How does a small helical protein hold on to a surface where nonpolar groups lie scattered among charges? At this site on transaldolase, leucines and a proline share the surface with lysines, acidic side chains and the exposed backbone of a loop, and any polar group that a binder covers has to be compensated for the water it loses. Our binder is a 68-residue minibinder. All the structures and binding outcomes that follow are computational estimates, and none has been measured.

Here is the target: MKIFLDTCDIDTIKRYHEIGFVDGITTNPSIIAYSGLSIFQAVRTICEIIKTSISVEVISAGIEEMIEEAIEYRKLGEQVTIKLPLTTEGLIVCKKLSSKGISVNMTLCFSPSQAILAARMGADYVSPFIGRLDDIGQSGLKLIADICEIYSNYPSIKTQIIAASVRNNEHFIESAKLGVDIATISPNLLNNLINHDLTKKGLEIFMNDWKNSRQN

And here is the starting design: MSEEERLERAIRAFARMLLKREARRSGGDDAVASLNMEEFDRAVDEVIRRDGFMRRFERYRRLRARLQ

A model of the two together, with the target as the first chain:
């Protein structure tokens, strides 16, 4: 399973990229708005660091405006993947951008039928949301499992599945068990996935035993 | 549909999932996407014949049952 990092914070991206934890970047309008950066400045800087997929979401409401916005973002780097919402307009734009060789990530996926339509329109990625389904009493992990199974029936489907709205260790591990292609996670979650109390305790025991030994 | 037919369909679905997963790990080659259905079915049969396949399948079935 590949790991994408869901952030636009440049120092965080550099740090985890240098470690080797990052297979790509996802952003969204909320992350960009919260950052205080201009979207063009943020994406240009990320493109200098990350040579794999960088998902950038269009915010325009009309089909022509969405296409124009997508083309402007693509000028910032070949690795720019255009994020589009799973709406009629988003699916139309997905088909047009895909025909031009522009990579697309269909986001806000909440059903298997949406994932089928995203693949039909030539999306490079589909992003089903786990946590938001859980919030309404539906299983987000069941959505992941259903999409994985459906896509496996059709060898011509190249669309990769990005588990999104990943909130905790259970979502991350269960998605990996289901064989999802990618999980996109916050920097805070990635840090929590690295750390374990027994690892810390084990290291402390070894360090104390070494200090108390006659090994010099 | 018999219990036996349901089991066989589930086995093949899981084998397809493993085959697609492996194809994507091989560095972006669309080898699975270029197969016709007969070639694809043969590749699926090869996955089913691997040592440990049924153990992996049974683990997957238990996982899916928890998501009901």
């Amino acid at each position: 399973m590949k790991i994408f990092l869901d952030t636009c914070d440049i120092d965080t991206i550099k740090r985890y990229h240098e470690i080797g934890f990052v297979d790509g970047i996802t952003t969204n309008p909320s992350i960009i708005a919260y950052s205080g950066l201009s979207i063009f400045q943020a994406v240009r800087t990320i493109c200098e660091i990350i040579k794999t997929s960088i998902s950038v979401e269009v915010i325009s409401a009309g089909i022509e405006e969405m296409i124009e916005e997508a083309i402007e973002y693509r000028k910032l780097g070949e690795q720019v993947t255009i994020k589009l919402p799973l709406t009629t307009e988003g699916l139309i734009v997905c088909k047009k951008l895909s025909s031009k060789g522009i990579s697309v990530n269909m986001t806000l996926c909440f059903s298997p039928s949406q994932a089928i339509l995203a693949a039909r329109m030539g999306a490079d990625y589909v992003s089903p949301f786990i946590g938001r389904l859980d919030d309404i009493g539906q299983s987000g992990l069941k959505l992941i499992a259903d999409i994985c199974e459906i896509y496996s029936n059709y060898p011509s489907i190249k669309t990769q599945i990005i588990a999104a709205s990943v909130r905790n260790n259970e979502h991350f591990i269960e998605s990996a068990k289901l064989g999802v292609d990618i999980a996109t996670i916050s920097p805070n979650l990635l840090n929590n996935l690295i750390n374990h109390d027994l690892t810390k305790k084990g290291l402390e025991i070894f360090m104390n035993d070494w200090k108390n030994s006659r090994q010099n | 549909m018999s219990e036996e037919e349901r089991l066989e369909r589930a086995i093949r679905a899981f084998a397809r999932m493993l085959l697609k997963r492996e194809a994507r790990r091989s560095g972006g080659d669309d080898a699975v996407a270029s197969l016709n259905m007969e070639e694809f079915d043969r590749a699926v049969d090869e996955v089913i014949r691997r040592d440990g396949f049924m153990r992996r399948f049974e683990r997957y079935r238990r996982l899916r049952a928890r998501l009901q």

The binder's first helix lies along the target from Cys148 to Asp181, its short middle helices sit by the target's Pro155, and its fourth helix faces the target's helices around Leu141 and Leu178. We compare each variant with the template, meaning the best design so far.

We begin with L63V, in the fourth helix, where leucine rests against the target's Lys177 and Leu178. Computed binding goes down. Valine reaches the same residues, but it is shorter and less suited to a helix, either of which may account for the loss. We keep the starting design.

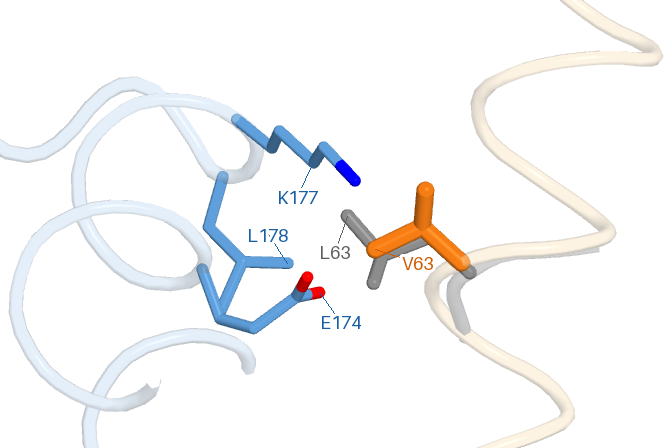
L63V beside the target's Glu174, Lys177 and Leu178, with the old side chain in gray, the new one in orange and target residues in blue. In every panel, a dashed line is a polar contact in that particular model; the text follows the consensus of the predictions, so the two can differ.

Now consider R66A, a turn further along. This arginine forms a salt bridge with the target's Glu174 while lying close to its positively charged Lys177. Predicted affinity increases. Alanine makes no lasting contact, so removing the repulsion may be worth more than keeping the bridge. The binder's Lys20 and Arg24 also rearrange their hydrogen bonds to the target's loop backbone. This variant becomes the template.

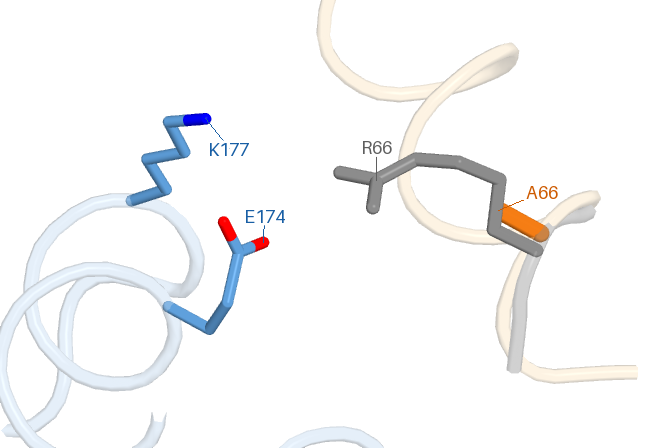
R66A with the target's Glu174 and Lys177.

Next comes A13T/L63V/Q68D. Ala13, in the first helix, only grazes the target's Glu149 and Ser152, Leu63 lies on Lys177 and Leu178, and the terminal Gln68 brushes Lys142. The combination is superior by the score. Thr13 now packs against Glu149, Val63 keeps the leucine's partners, and Asp68 has no steady partner. The binder's Tyr60 gains a hydrogen bond to Glu149 and contact with Leu178, although its Arg64 comes near the like charge of Lys142. We cannot assign the credit, especially since L63V was unfavorable alone in the starting design. All three substitutions enter the template.

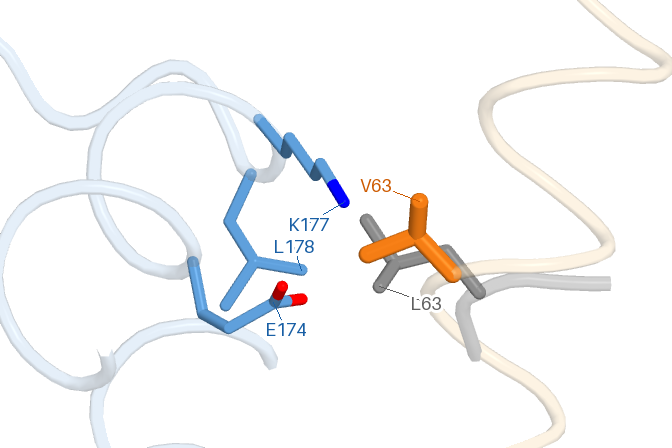
L63V, one substitution of this variant, with the target's Glu174, Lys177 and Leu178.

Take M37Q/F40Y/Y60W. Met37 and Phe40, in the third helix, both lean on the target's Pro155, while Tyr60 engages Glu149 and Leu178. This variant underperforms in silico by a wide margin. Gln37 leaves the proline, and Trp60 loses the hydrogen bond and only skims Lys177 and Leu178. Tyr40 stays on the proline and adds a hydrogen bond to the backbone of Ser152. Either loss could be responsible, and the template stands.

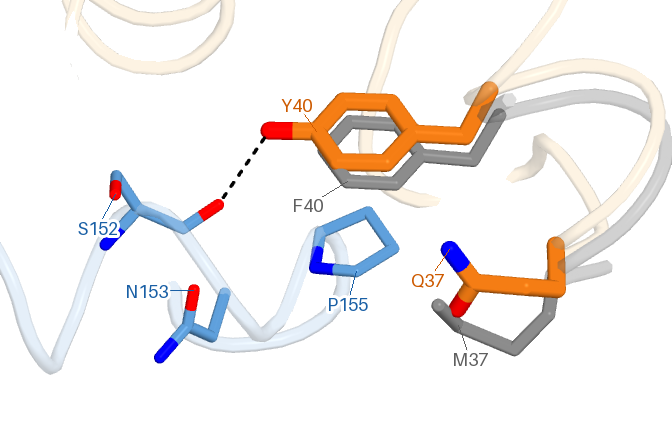
F40Y and M37Q with the target's Ser152, Asn153 and Pro155.

What does M37Q do alone, replacing the methionine on Pro155? Computed binding drops sharply. Glutamine again finds no stable contact, and the binder's Lys20 and Ala33 stop packing against Pro155 and Lys158, respectively. The likely reason is that a polar amide makes a poor cover for a proline ring. This substitution is enough for a large predicted loss, so we keep methionine.

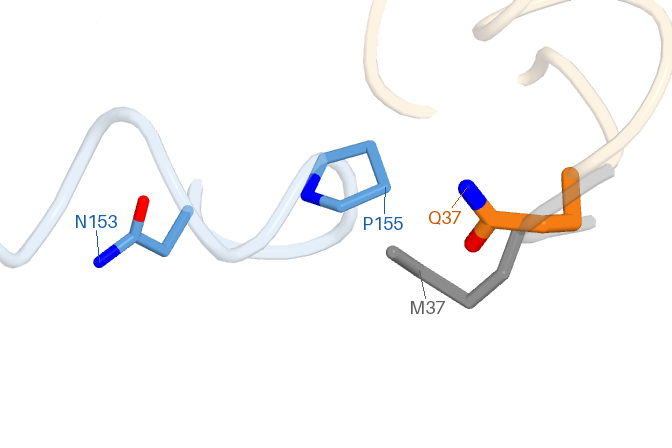
M37Q with the target's Asn153 and Pro155.

With L35M we move to a binder loop, where leucine makes only glancing contact with Pro155. The variant is inferior by the score. Methionine is just as peripheral, so the contacts offer no explanation. Leucine stays.

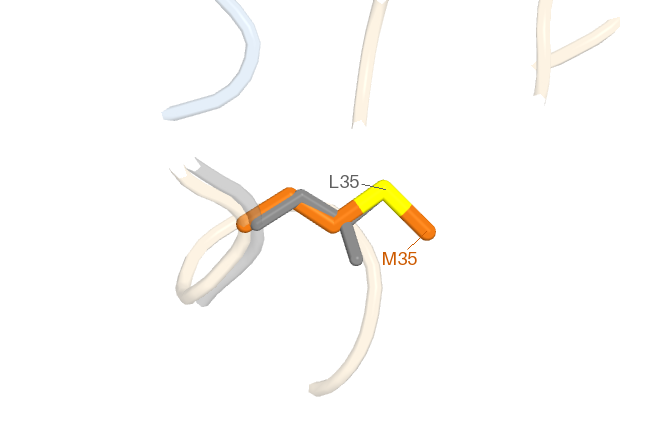
L35M, with no target residue near enough to be drawn.

E22L changes a first-helix glutamate that has no regular partner on the target. Predicted affinity decreases. Leucine has no partner either, but the binder's Lys20 loses its packing on Ser152 and its Arg21 loses contact with Gly179. Perhaps the substitution shifts the helix or its neighboring side chains. We retain glutamate.

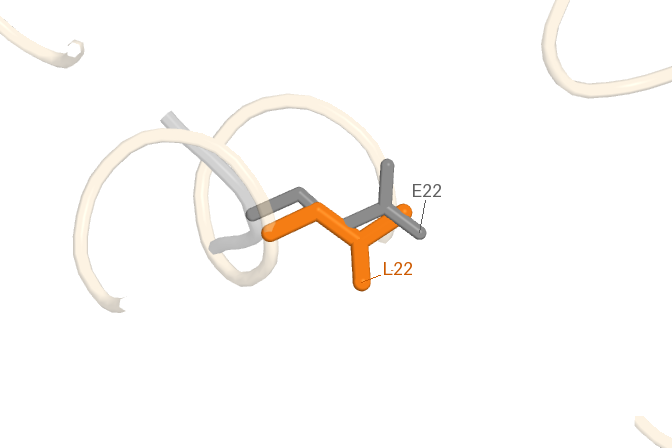
E22L, with no target residue close enough to appear.

In the second helix, V32N replaces another residue that sits against Pro155. Here computed binding goes down steeply. Asparagine scarcely reaches the proline, the binder's Lys20 comes off it, and the salt bridge from the binder's Asp30 to the target's Lys158 disappears. New backbone hydrogen bonds from Arg24 apparently do not compensate. As at position 37, an amide seems a poor replacement for nonpolar contact, and the template is unchanged.

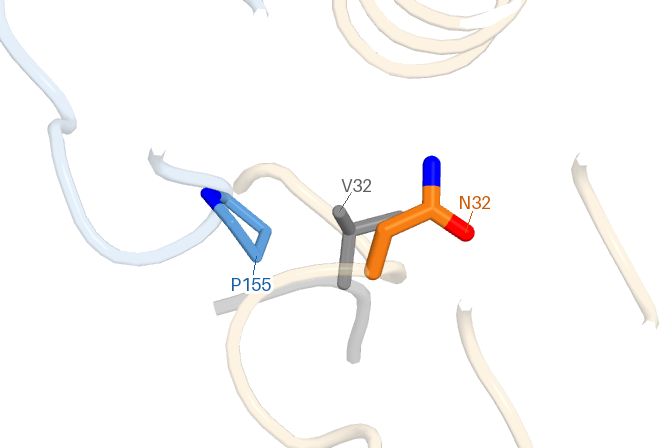
V32N with the target's Pro155.

R21K/M37F/L67K involves three helices. Arg21 lies over the target's Gly179, Met37 over Pro155, and Leu67 against Leu141 and Leu178. The result is far inferior by the score. Lys21 hardly touches the glycine, while Phe37 packs on both Tyr154 and Pro155. Lys67 abandons the leucines for a salt bridge with Glu174, and the binder's Met17 and Tyr60 lose their hold on Glu149. Giving up the leucine patch is a plausible cause, but the three effects cannot be separated. None of these substitutions is kept.

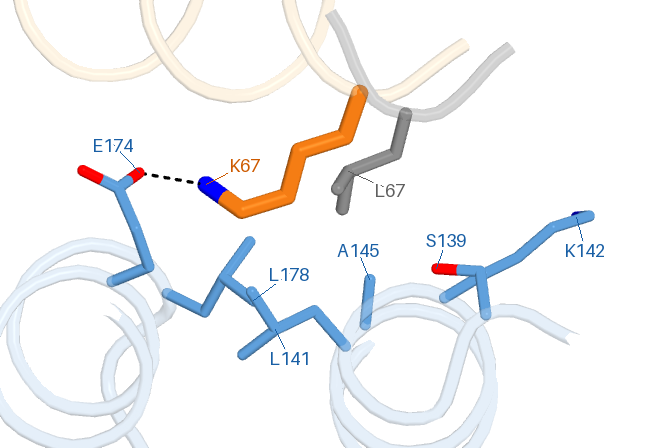
L67K with the target's Ser139, Leu141, Lys142, Ala145, Glu174 and Leu178.

Near the start of the first helix we have L7T, at a leucine with no steady target contact. Computed binding is essentially unchanged. Threonine also stays clear of the target, which fits a position outside the interface. The template keeps leucine.

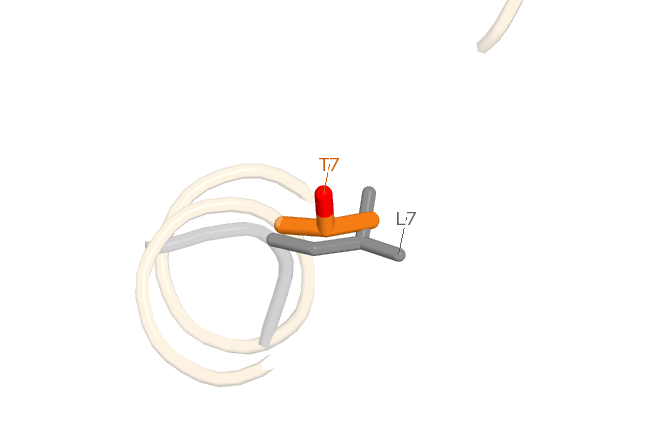
L7T, with no target residue within drawing range.

L67D changes only the leucine that meets the target's Leu141 and Leu178. Predicted affinity decreases greatly. Aspartate loses that packing and brings a negative charge close to Glu174. The binder's Met17 and Tyr60 let go of Glu149, and its Arg21 leaves Gly179. Lost nonpolar contact and repulsion probably act together, and we discard the variant.

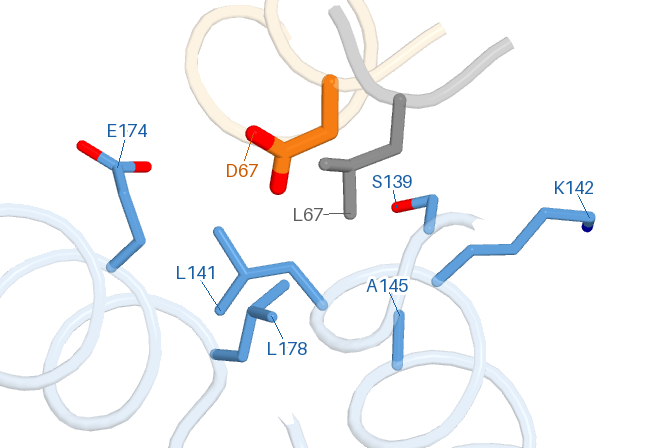
L67D with the target's Ser139, Leu141, Lys142, Ala145, Glu174 and Leu178.

L67F puts an aromatic ring in place of that same leucine on Leu141 and Leu178. It underperforms badly in silico. Phenylalanine touches Leu141, Lys142 and Glu174, but misses Leu178. So being hydrophobic does not seem sufficient. Lysine, aspartate and phenylalanine all lose Leu178, suggesting that leucine has the shape to span this patch. Leu67 remains.

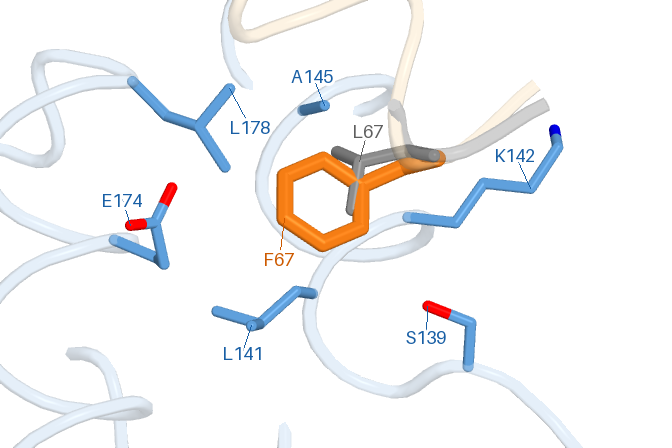
L67F with the target's Ser139, Leu141, Lys142, Ala145, Glu174 and Leu178.

Back in the first helix, R21H replaces the arginine lying across Gly179. Computed binding goes down. Histidine keeps that contact and even adds a hydrogen bond to the glycine's backbone, so the contacts do not explain the result. Arginine's length or charge may matter near the target's Asp181, but that is conjecture. We stay with arginine.

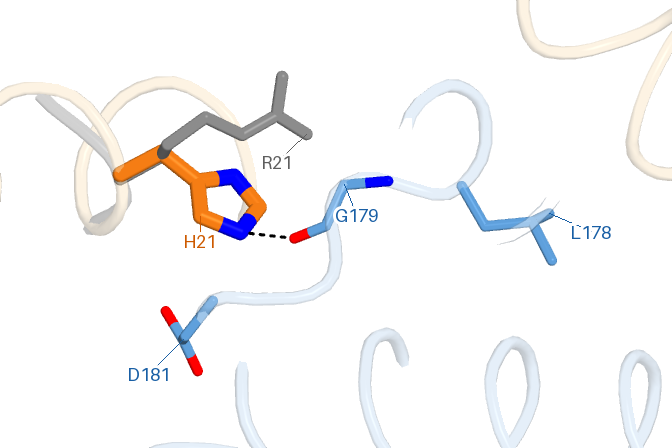
R21H with the target's Leu178, Gly179 and Asp181.

Now F40Y on its own, at the phenylalanine that rests on Pro155. It outperforms the template in silico. Tyrosine keeps the ring against the proline and hydrogen-bonds to the backbone of Ser152. The binder's Ala33 also gains contact with Ser156, while its Lys20 stops packing on Ser152. The likely advantage is a polar bond added without sacrificing the aromatic contact, a benefit hidden when it came with M37Q and Y60W. This is our new template.

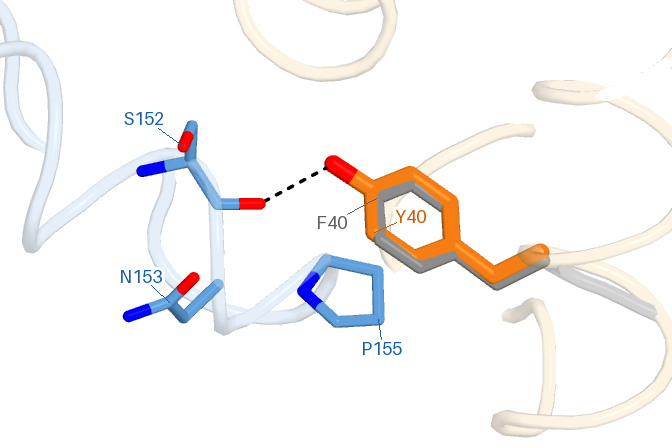
F40Y with the target's Ser152, Asn153 and Pro155.

Y40R replaces that tyrosine, with its contacts to Pro155 and the Ser152 backbone. Predicted affinity falls a long way. The modelled complex is too uncertain for us to describe the arginine's contacts. Arginine can donate hydrogen bonds, but presumably cannot stand in for the ring shared by phenylalanine and tyrosine. We hold on to Tyr40.

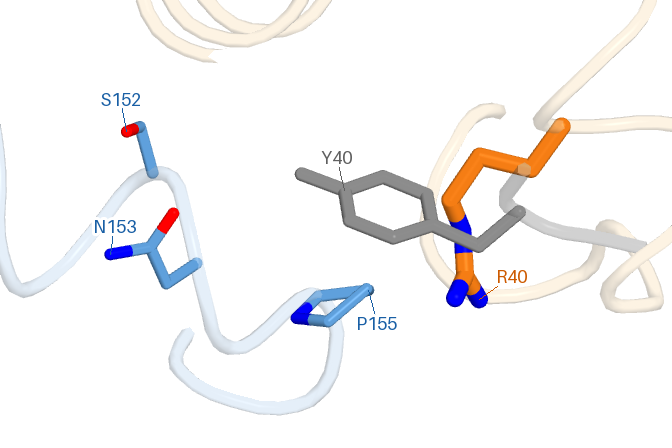
Y40R with the target's Ser152, Asn153 and Pro155.

In E8Q/R12M/M37Q, the first-helix residues Glu8 and Arg12 have no consistent target contact, while Met37 lies on Pro155. By the score, this variant is much inferior. None of the new side chains engages the target steadily, and the binder's Lys20 again loses its packing on the proline, along with its hydrogen bond to the Tyr151 backbone. M37Q is the likely cause, given its behavior alone, though the other substitutions were not tested separately. The template stays.

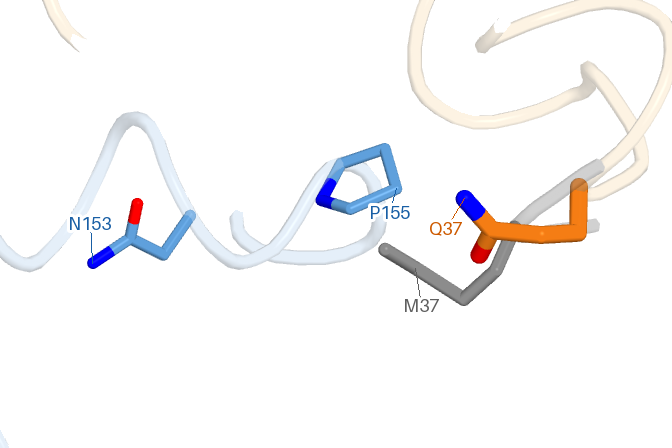
M37Q, one substitution of this variant, with the target's Asn153 and Pro155.

The best design overall therefore carries A13T/F40Y/L63V/R66A/Q68D. Its computed binding is far above that of the starting design, and its interface is predicted with confidence.

Here is its sequence: MSEEERLERAIRTFARMLLKREARRSGGDDAVASLNMEEYDRAVDEVIRRDGFMRRFERYRRVRAALD

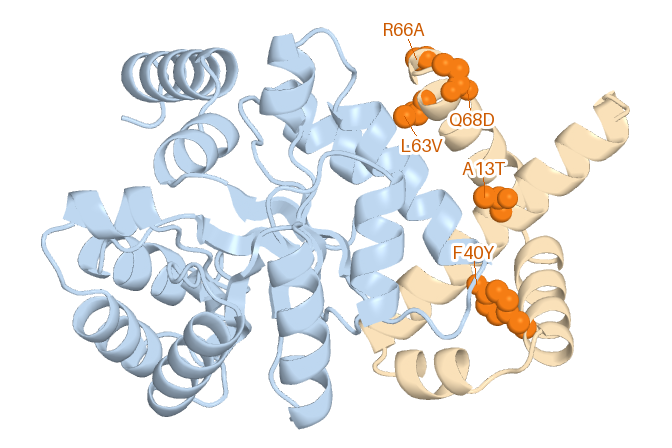
The final complex, with the target in pale blue, the binder in pale orange and the side chains that differ from the start as orange spheres.

So what does this target want from a binder? Around its Pro155, the predictions favor methionine at binder position 37 and an aromatic ring at 40, preferably tyrosine, which also bonds to the Ser152 backbone. They also prefer valine to asparagine at 32, although Val32 is not a steady contact in the final model. Against the target's Leu141 and Leu178, they favor leucine at 67, with Val63 and Tyr60 also covering Leu178. Near the target's Lys177, alanine is preferred to arginine at 66.

The rest of the modelled interface relies largely on long side chains. The binder's Lys20 and Arg24 hydrogen-bond to the target's loop backbone, Arg16 bonds to Asn153, and Arg21 covers Gly179. Salt bridges run from the binder's Arg24 to Asp181, Asp30 to Lys158, and Arg64 to Asp146 and Glu149, a glutamate also contacted by the binder's Thr13, Met17 and Tyr60. Most of these positions were never varied alone, so their individual worth is unknown.

The predictions argue against amides at 32 and 37, arginine at 40, histidine at 21, and a charge or a bulky ring at 67. They favor keeping the nonpolar contacts fitted to the target's proline and leucines, and adding polar bonds only where that fit survives.